# Shaping a nanobody against the toxin ParE3

Target, toxin ParE3 from Hyphomicrobiales: MAAQLFFTEAAQADLDQLFAWIAARAGEERARAYVGRIERACHGLLPFPQPVTARDDVRPGLRIVGFERRVSIAFTVRGGDVIVLRILYAGRNLGGAFGPEA

Starting binder, a nanobody (VHH): QVQLQESGGGLVQAGGSLRLSCAASAALSRFYVVGWYRQAPGKERAAAAAALDDGSTKAADSVKGRFTISRDNAKNTVYLQMNSLKPEDTAVYYCAATGGGRTGKYYWGQGTQVTVSS

Predicted structure:
Amino acid sequence: MAAQLFFTEAAQADLDQLFAWIAARAGEERARAYVGRIERACHGLLPFPQPVTARDDVRPGLRIVGFERRVSIAFTVRGGDVIVLRILYAGRNLGGAFGPEA
Amino acid sequence: QVQLQESGGGLVQAGGSLRLSCAASAALSRFYVVGWYRQAPGKERAAAAAALDDGSTKAADSVKGRFTISRDNAKNTVYLQMNSLKPEDTAVYYCAATGGGRTGKYYWGQGTQVTVSS
Repeated sequence: MAAQLFFTEAAQADLDQLFAWIAARAGEERARAYVGRIERACHGLLPFPQPVTARDDVRPGLRIVGFERRVSIAFTVRGGDVIVLRILYAGRNLGGAFGPEA
Repeated sequence: QVQLQESGGGLVQAGGSLRLSCAASAALSRFYVVGWYRQAPGKERAAAAAALDDGSTKAADSVKGRFTISRDNAKNTVYLQMNSLKPEDTAVYYCAATGGGRTGKYYWGQGTQVTVSS
């Protein structure tokens, strides 16, 4: 019944690493703003997660949506919940993110 | 704790209109997403329309052009204007809101019944 948004440990680490990378180059204010916009985009998936790219070829149930052309939000839907699996910056390879030992 | 209270449901003939209201106990600006979900008999709850905090809106394909979501920040109220209603729009309609962080729980209202007769 409840639709909820979850971030896996890997997705949380991805966001923390992106925050740190941006903060080191452009300051904490800009890093917080950018990461915050990614978090808002993830919340926006809850009502309508369906109109995105399905990548079942990479992992069953995997869905990908782009954010500002430089970020891919990798997620899955289970029982109406949205589970953010990874936040992939600068076109990182999905195979590397979701390989056999991912 | 945020409380959401729906009103405006009822019985209406096909082709008619209803306006649902959702009063929030906290400022609407706190929420990244506010929206209306509906649950028809025997079906899972699904989103009908949503408004994001950047002013953009989304709607299910089945209601696009007929349903309009809006918010009045001064009244802490979210509205769903439902036009050209069809019998398949019959459902309990729930107001929902989510805000902040990496644990995106929805706050849910109790639901208001909308029944569209043919």

The site on ParE3 combined an N-terminal strand (A3 to F7), a helical patch around L15 and D16, a helical stretch from V35 to L46, and the loop residues P47 and F48. Numbering is sequential along each chain and follows no antibody scheme, and residues belong to the binder unless marked as the target's.

All structures and binding effects here were model predictions, so experiments might show something different. Each step mutated the best design so far, called the baseline, and was compared with it.

## CDR3 and the target's strand

Step 1 changed Y to F at position 32 in CDR1, along with R to T at 102 and Y to W at 106 in CDR3. The predicted result was a probable loss in affinity. R102 had formed salt bridges with target D16 and E39 and lain against target F7 and L15, a reach that threonine cannot match. That may explain the loss, but the variant could not be placed reliably, and no mutation was isolated.

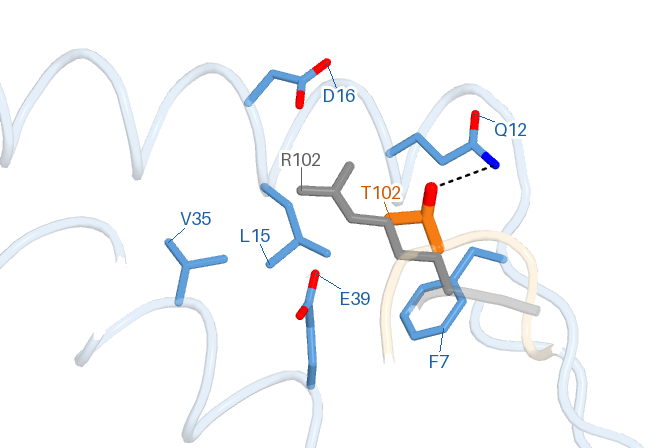
R to T at position 102 beside target F7, L15, D16 and E39, with the old side chain gray, the new one orange and target residues blue. The close-ups each come from a single predicted structure, whose polar contacts are dashed; the text goes by what most predictions agree on, which may be fewer bonds.

Step 2 changed G to W at position 104 in CDR3. Predicted affinity was lower than the baseline's. G104 had made a backbone-to-backbone hydrogen bond with target L5, and so close an approach probably left little room for an indole ring. No dependable model of the mutant complex emerged to confirm this.

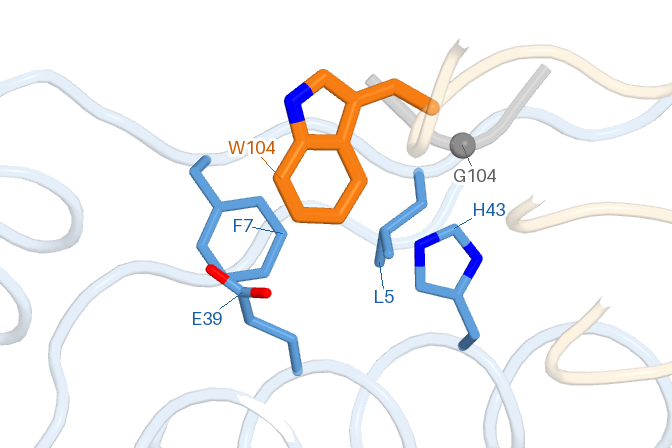
G to W at position 104, with target L5, F7, E39 and H43.

## The helical face around target R40

Step 3 changed D to W at position 53 in CDR2 and K to N at 105 in CDR3. In modelled binding, the variant was on par with the baseline, which was retained. Position 53 exchanged a salt bridge with target R40 for packing against it, perhaps an even trade. Both residues at 105 only grazed target Q4.

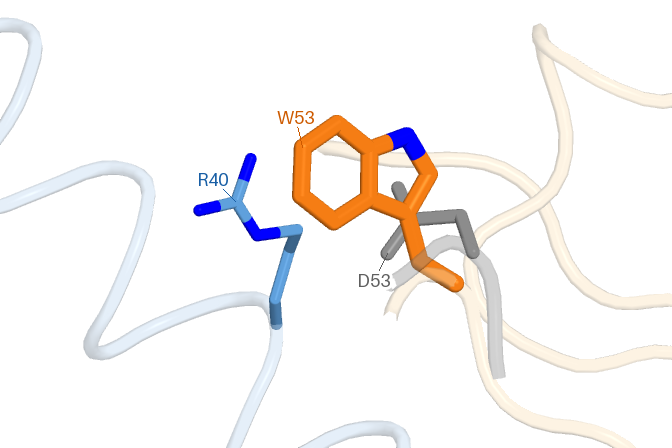
D to W at position 53, with target R40.

Step 4 changed Y to D at position 32, D to F at 53, and T to S at 98 in CDR3. The prediction pointed to a gain in affinity, and this became the baseline. F53 gave up the salt bridge but rested on target R40 and A41, while L52 now reached target G44. D32 stayed against target R40 and H43, and S98 kept the hydrogen bond to that histidine. A phenyl ring suits alanine and the aliphatic stem of arginine, and D32 may have restored negative charge nearby, but the credit could not be divided.

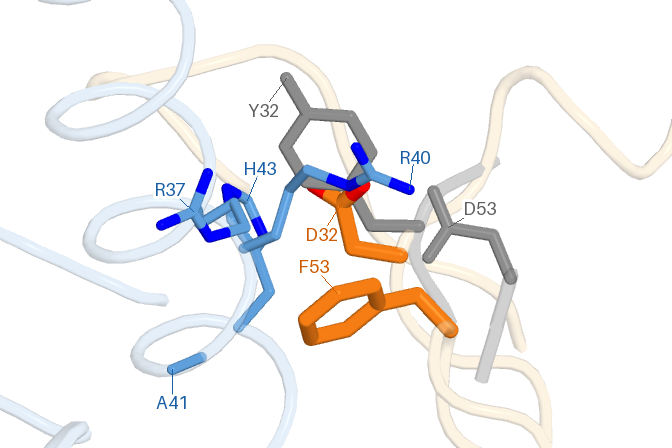
Y to D at position 32 and D to F at 53, with target R37, R40, A41 and H43.

Step 5 changed L to K at position 52 in CDR2, F to Y at 53 and S to I at 98. Computed affinity fell below the baseline's. Y53 no longer touched target A41, and K52 brought a charge to a formerly nonpolar contact with target G44. I98 could not hydrogen-bond to target H43, although D32 and the G99 backbone now did. Any of the three mutations could have been costly.

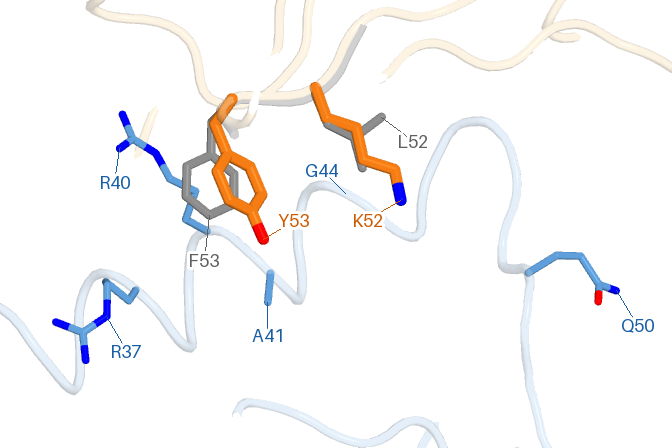
F to Y at position 53 and L to K at 52, with target R37, R40, A41 and G44.

## CDR3 between strand and helix

Step 6 tried G to W at position 104 on the current baseline. In predicted binding, the variant was far inferior. Glycine had again paired with the backbone of target L5, and again the mutant had no reliable placement, consistent with crowding beside the strand.

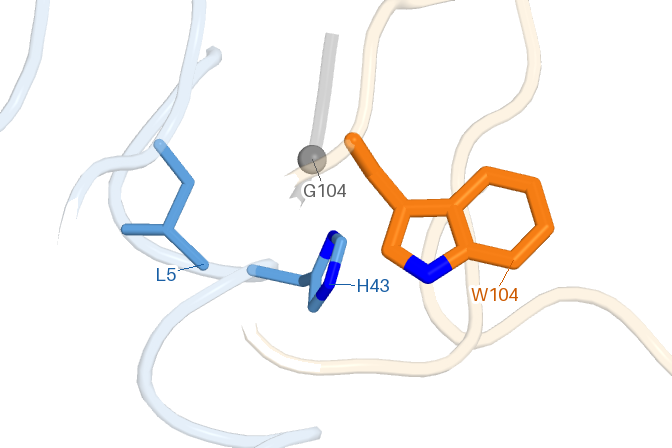
G to W at position 104, with target L5 and H43.

Step 7 changed G to W at position 99 in CDR3. The model indicated a probable gain in affinity, and W99 was carried forward. Like glycine, it only brushed target H43, so its own contacts did not explain the gain. Elsewhere, the backbones of S29 and F31 formed hydrogen bonds to target R40, and F53 extended to target R37, suggesting an indirect effect on the neighbouring loops.

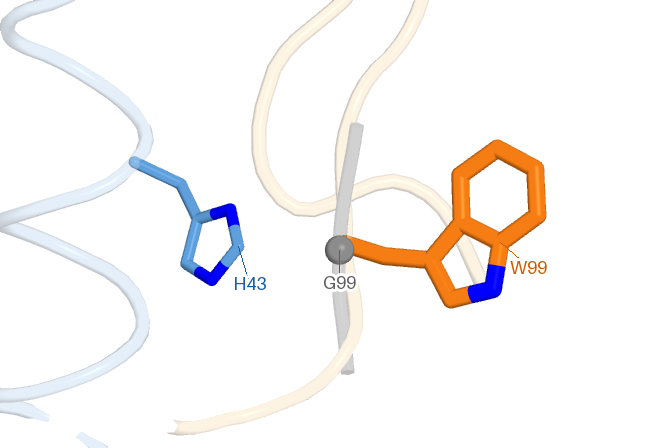
G to W at position 99, with target H43.

Step 8 changed L to V at position 52 and Y to F at 106. Predicted affinity was similar to the baseline's, and neither mutation was kept. V52 still met target G44, while the ring at 106 shifted from target A3 and L46 to target L46 and P47. The tyrosine hydroxyl appeared dispensable on this nonpolar patch.

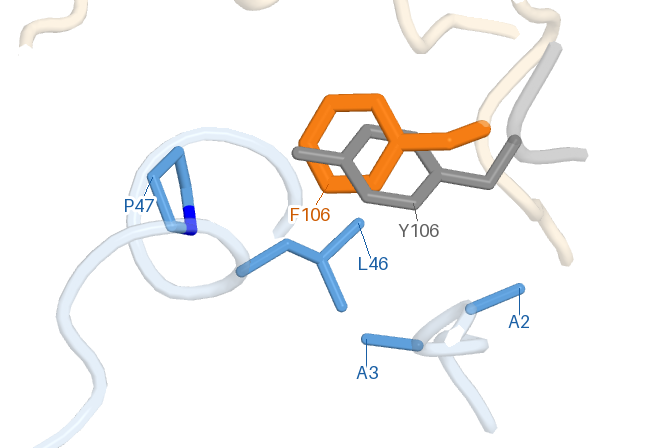
Y to F at position 106, with target A3, L46 and P47.

## CDR1 and CDR2 along the helix and loop

Step 9 changed S to W at position 29 in CDR1 and F to E at 53. Modelled binding was far weaker than the baseline's. W29 made no stable contact, and both CDR1 backbone bonds to target R40 disappeared. E53 touched that arginine but lost target R37 and A41. Opposite charge apparently did not make up for the ring, although W29 may have shared the blame.

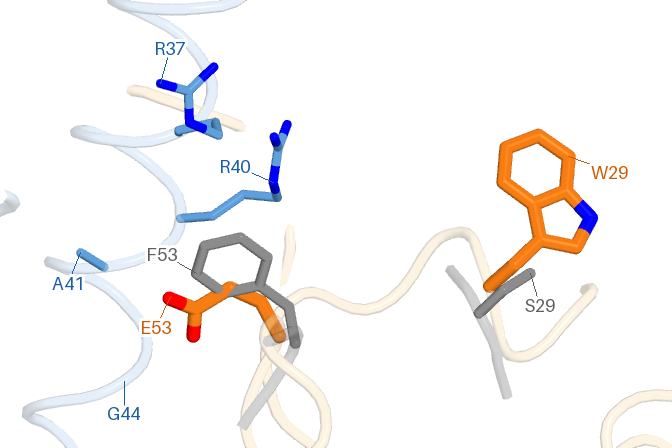
F to E at position 53 and S to W at 29, with target R37, R40, A41 and G44.

Step 10 changed K to R at position 58 in CDR2. The prediction suggested no real difference, so lysine stayed. Both long, basic side chains lay against target F48 and presumably served it equally well.

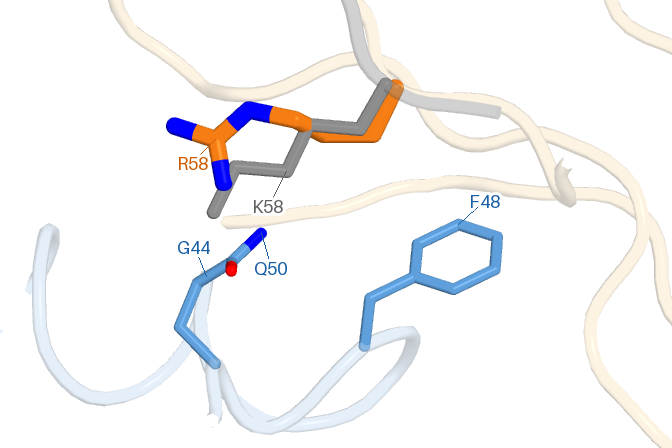
K to R at position 58, with target G44, F48 and Q50.

## The acidic patch and the N-terminal strand

Step 11 changed W to Y at position 99 and R to K at 102. Computed affinity was much lower than the baseline's. K102 kept the positive charge but lost the salt bridges to target D16 and E39 and the contact with target L15. Arginine's broad guanidinium group probably spanned the two acids better. Y99 hardly met the target, but the CDR1 backbone bonds to target R40 vanished, so both mutations may have mattered.

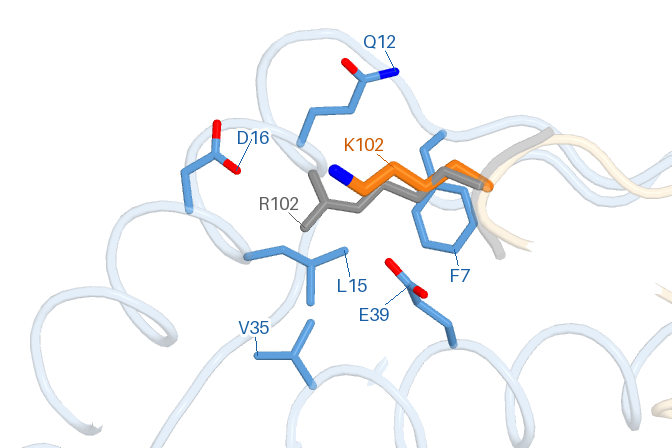
R to K at position 102, with target F7, L15, D16 and E39.

Step 12 changed F to L at position 31 in CDR1 and Y to L at 106. In predicted binding, the variant was superior to the baseline and replaced it. L31 preserved the backbone bond to target R40. L106 kept the packing with target A3 and L46 and added a backbone-to-backbone hydrogen bond with that alanine. The smaller side chain may have let the chains draw closer, though L31 could also have contributed.

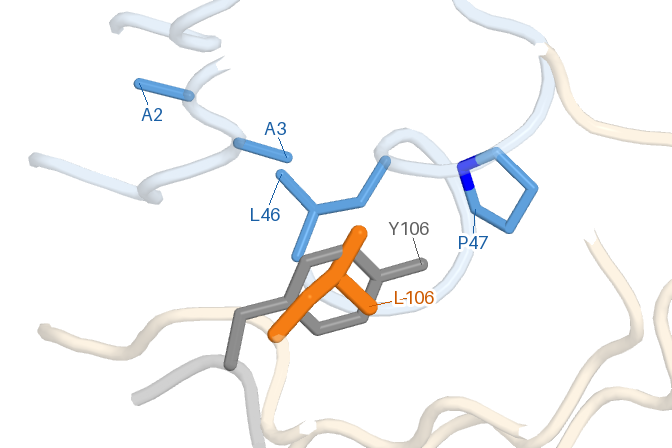
Y to L at position 106, with target A2, A3, L46 and P47.

Step 13 changed F to L at position 53 and L to S at 106. The model indicated a large loss in affinity. S106 hydrogen-bonded to the backbone of target A3 but gave up leucine's nonpolar packing. L53 scarcely reached target R40, which also lost its bonds to S29 and L31 and a salt bridge that D32 had by then formed. Smaller side chains seemed to loosen both ends of the interface.

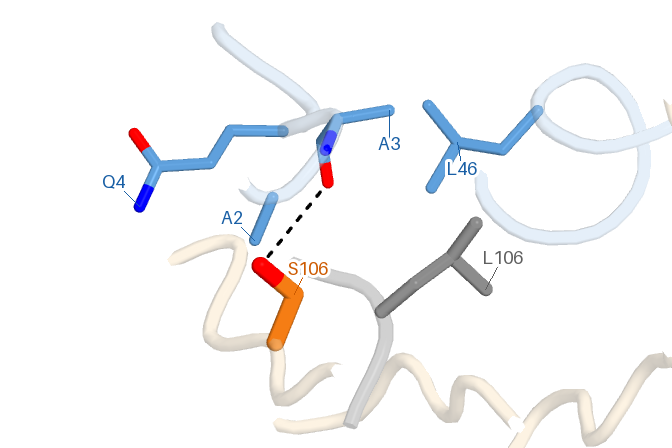
L to S at position 106, with target A2, A3, Q4 and L46.

## The helix from target R37 to G44

Step 14 changed S to Y at position 29. Predicted affinity was about the same, and serine remained. The hydrogen bond to target R40 came from the backbone and survived, which probably explained the tolerance. That bond had been lost with tryptophan here, but in the company of E53.

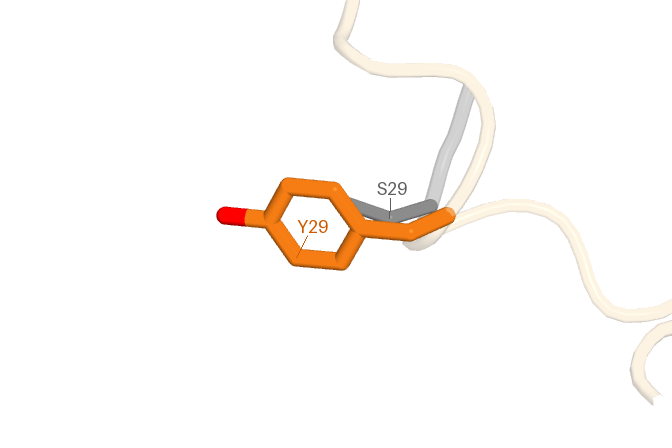
S to Y at position 29, with no target residue near enough to be drawn.

Step 15 changed R to W at position 30 in CDR1 and L to T at 52. In modelled binding, the variant was inferior to the baseline. Position 30 only skimmed target R40 before and after. T52 nearly lost touch with target G44, and framework A60 left target F48, making position 52 the likelier cause.

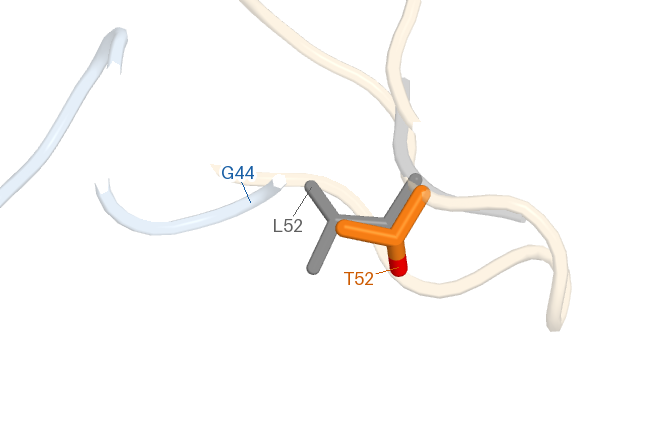
L to T at position 52, with target G44.

Step 16 changed F to D at position 53, K to N at 58 and S to T at 98. The prediction was a large drop in affinity. N58 still met target F48, and T98 still hydrogen-bonded to target H43. D53 regained its salt bridge with target R40, but the ring's packing was gone, as were that arginine's bonds to S29, L31 and D32. One ion pair seemed a poor exchange for this network.

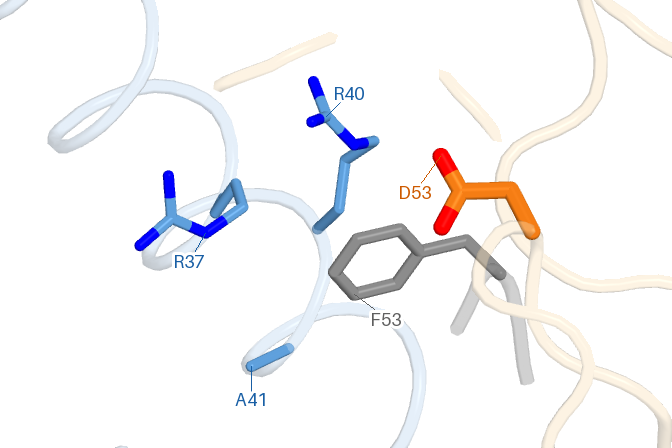
F to D at position 53, with target R37, R40 and A41.

Step 17 changed L to T at position 52 alone. Computed affinity was lower than the baseline's. Contact with target G44 faded again, and A60 again parted from target F48. Because the similarly sized valine had been tolerated in step 8, threonine's polarity was a likelier problem than its length.

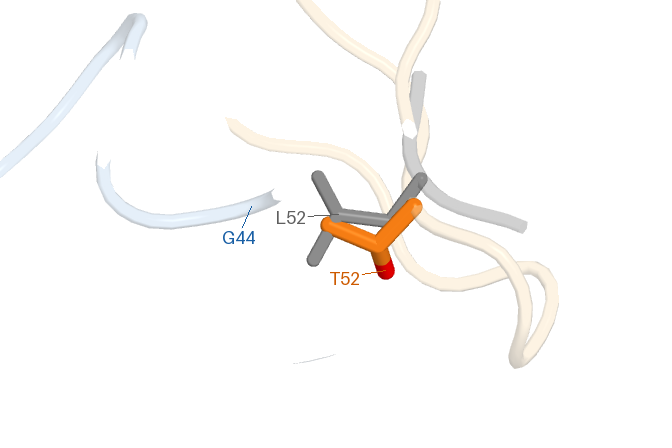
L to T at position 52 as a single mutation, with target G44.

## The whole interface

The best design came from step 12 and was predicted to bind far better than the start. It carried F to L at position 31, Y to D at 32, D to F at 53, T to S at 98, G to W at 99 and Y to L at 106.

Final binder: QVQLQESGGGLVQAGGSLRLSCAASAALSRLDVVGWYRQAPGKERAAAAAALFDGSTKAADSVKGRFTISRDNAKNTVYLQMNSLKPEDTAVYYCAASWGGRTGKLYWGQGTQVTVSS

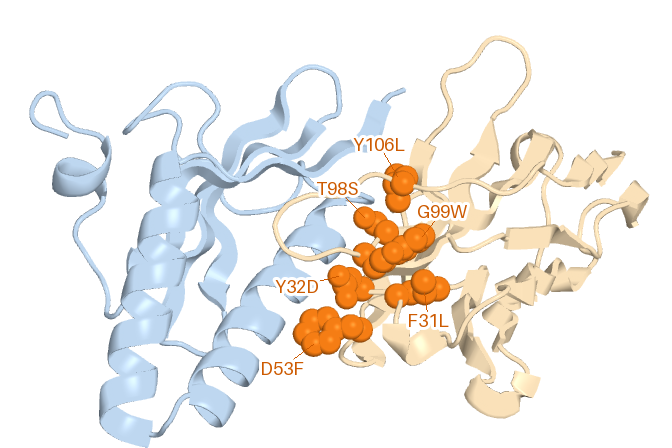
The final complex, with the target pale blue, the binder pale orange and side chains that differ from the start as orange spheres.

The predictions favored a binder that surrounded target R40, with a phenyl ring at 53, an aspartate at 32 and backbone hydrogen bonds from 29 and 31, apparently helped indirectly by tryptophan at 99. Farther along, they favored a nonpolar side chain at 52 over target G44 and a small hydrogen-bonding one at 98 beside target H43. V33, Y37, A47, A50, K58 and A60 covered target P47 and F48. In CDR3, they favored arginine at 102 for target D16 and E39, glycine at 104 against the strand, and leucine at 106 against target A3 and L46.

The clearest things to avoid, from single mutations, were bulky tryptophan at 104 and polar threonine at 52. Combined mutations also argued against replacing R102, placing serine at 106, or exchanging F53 for a smaller or acidic residue, even beside the target's arginines.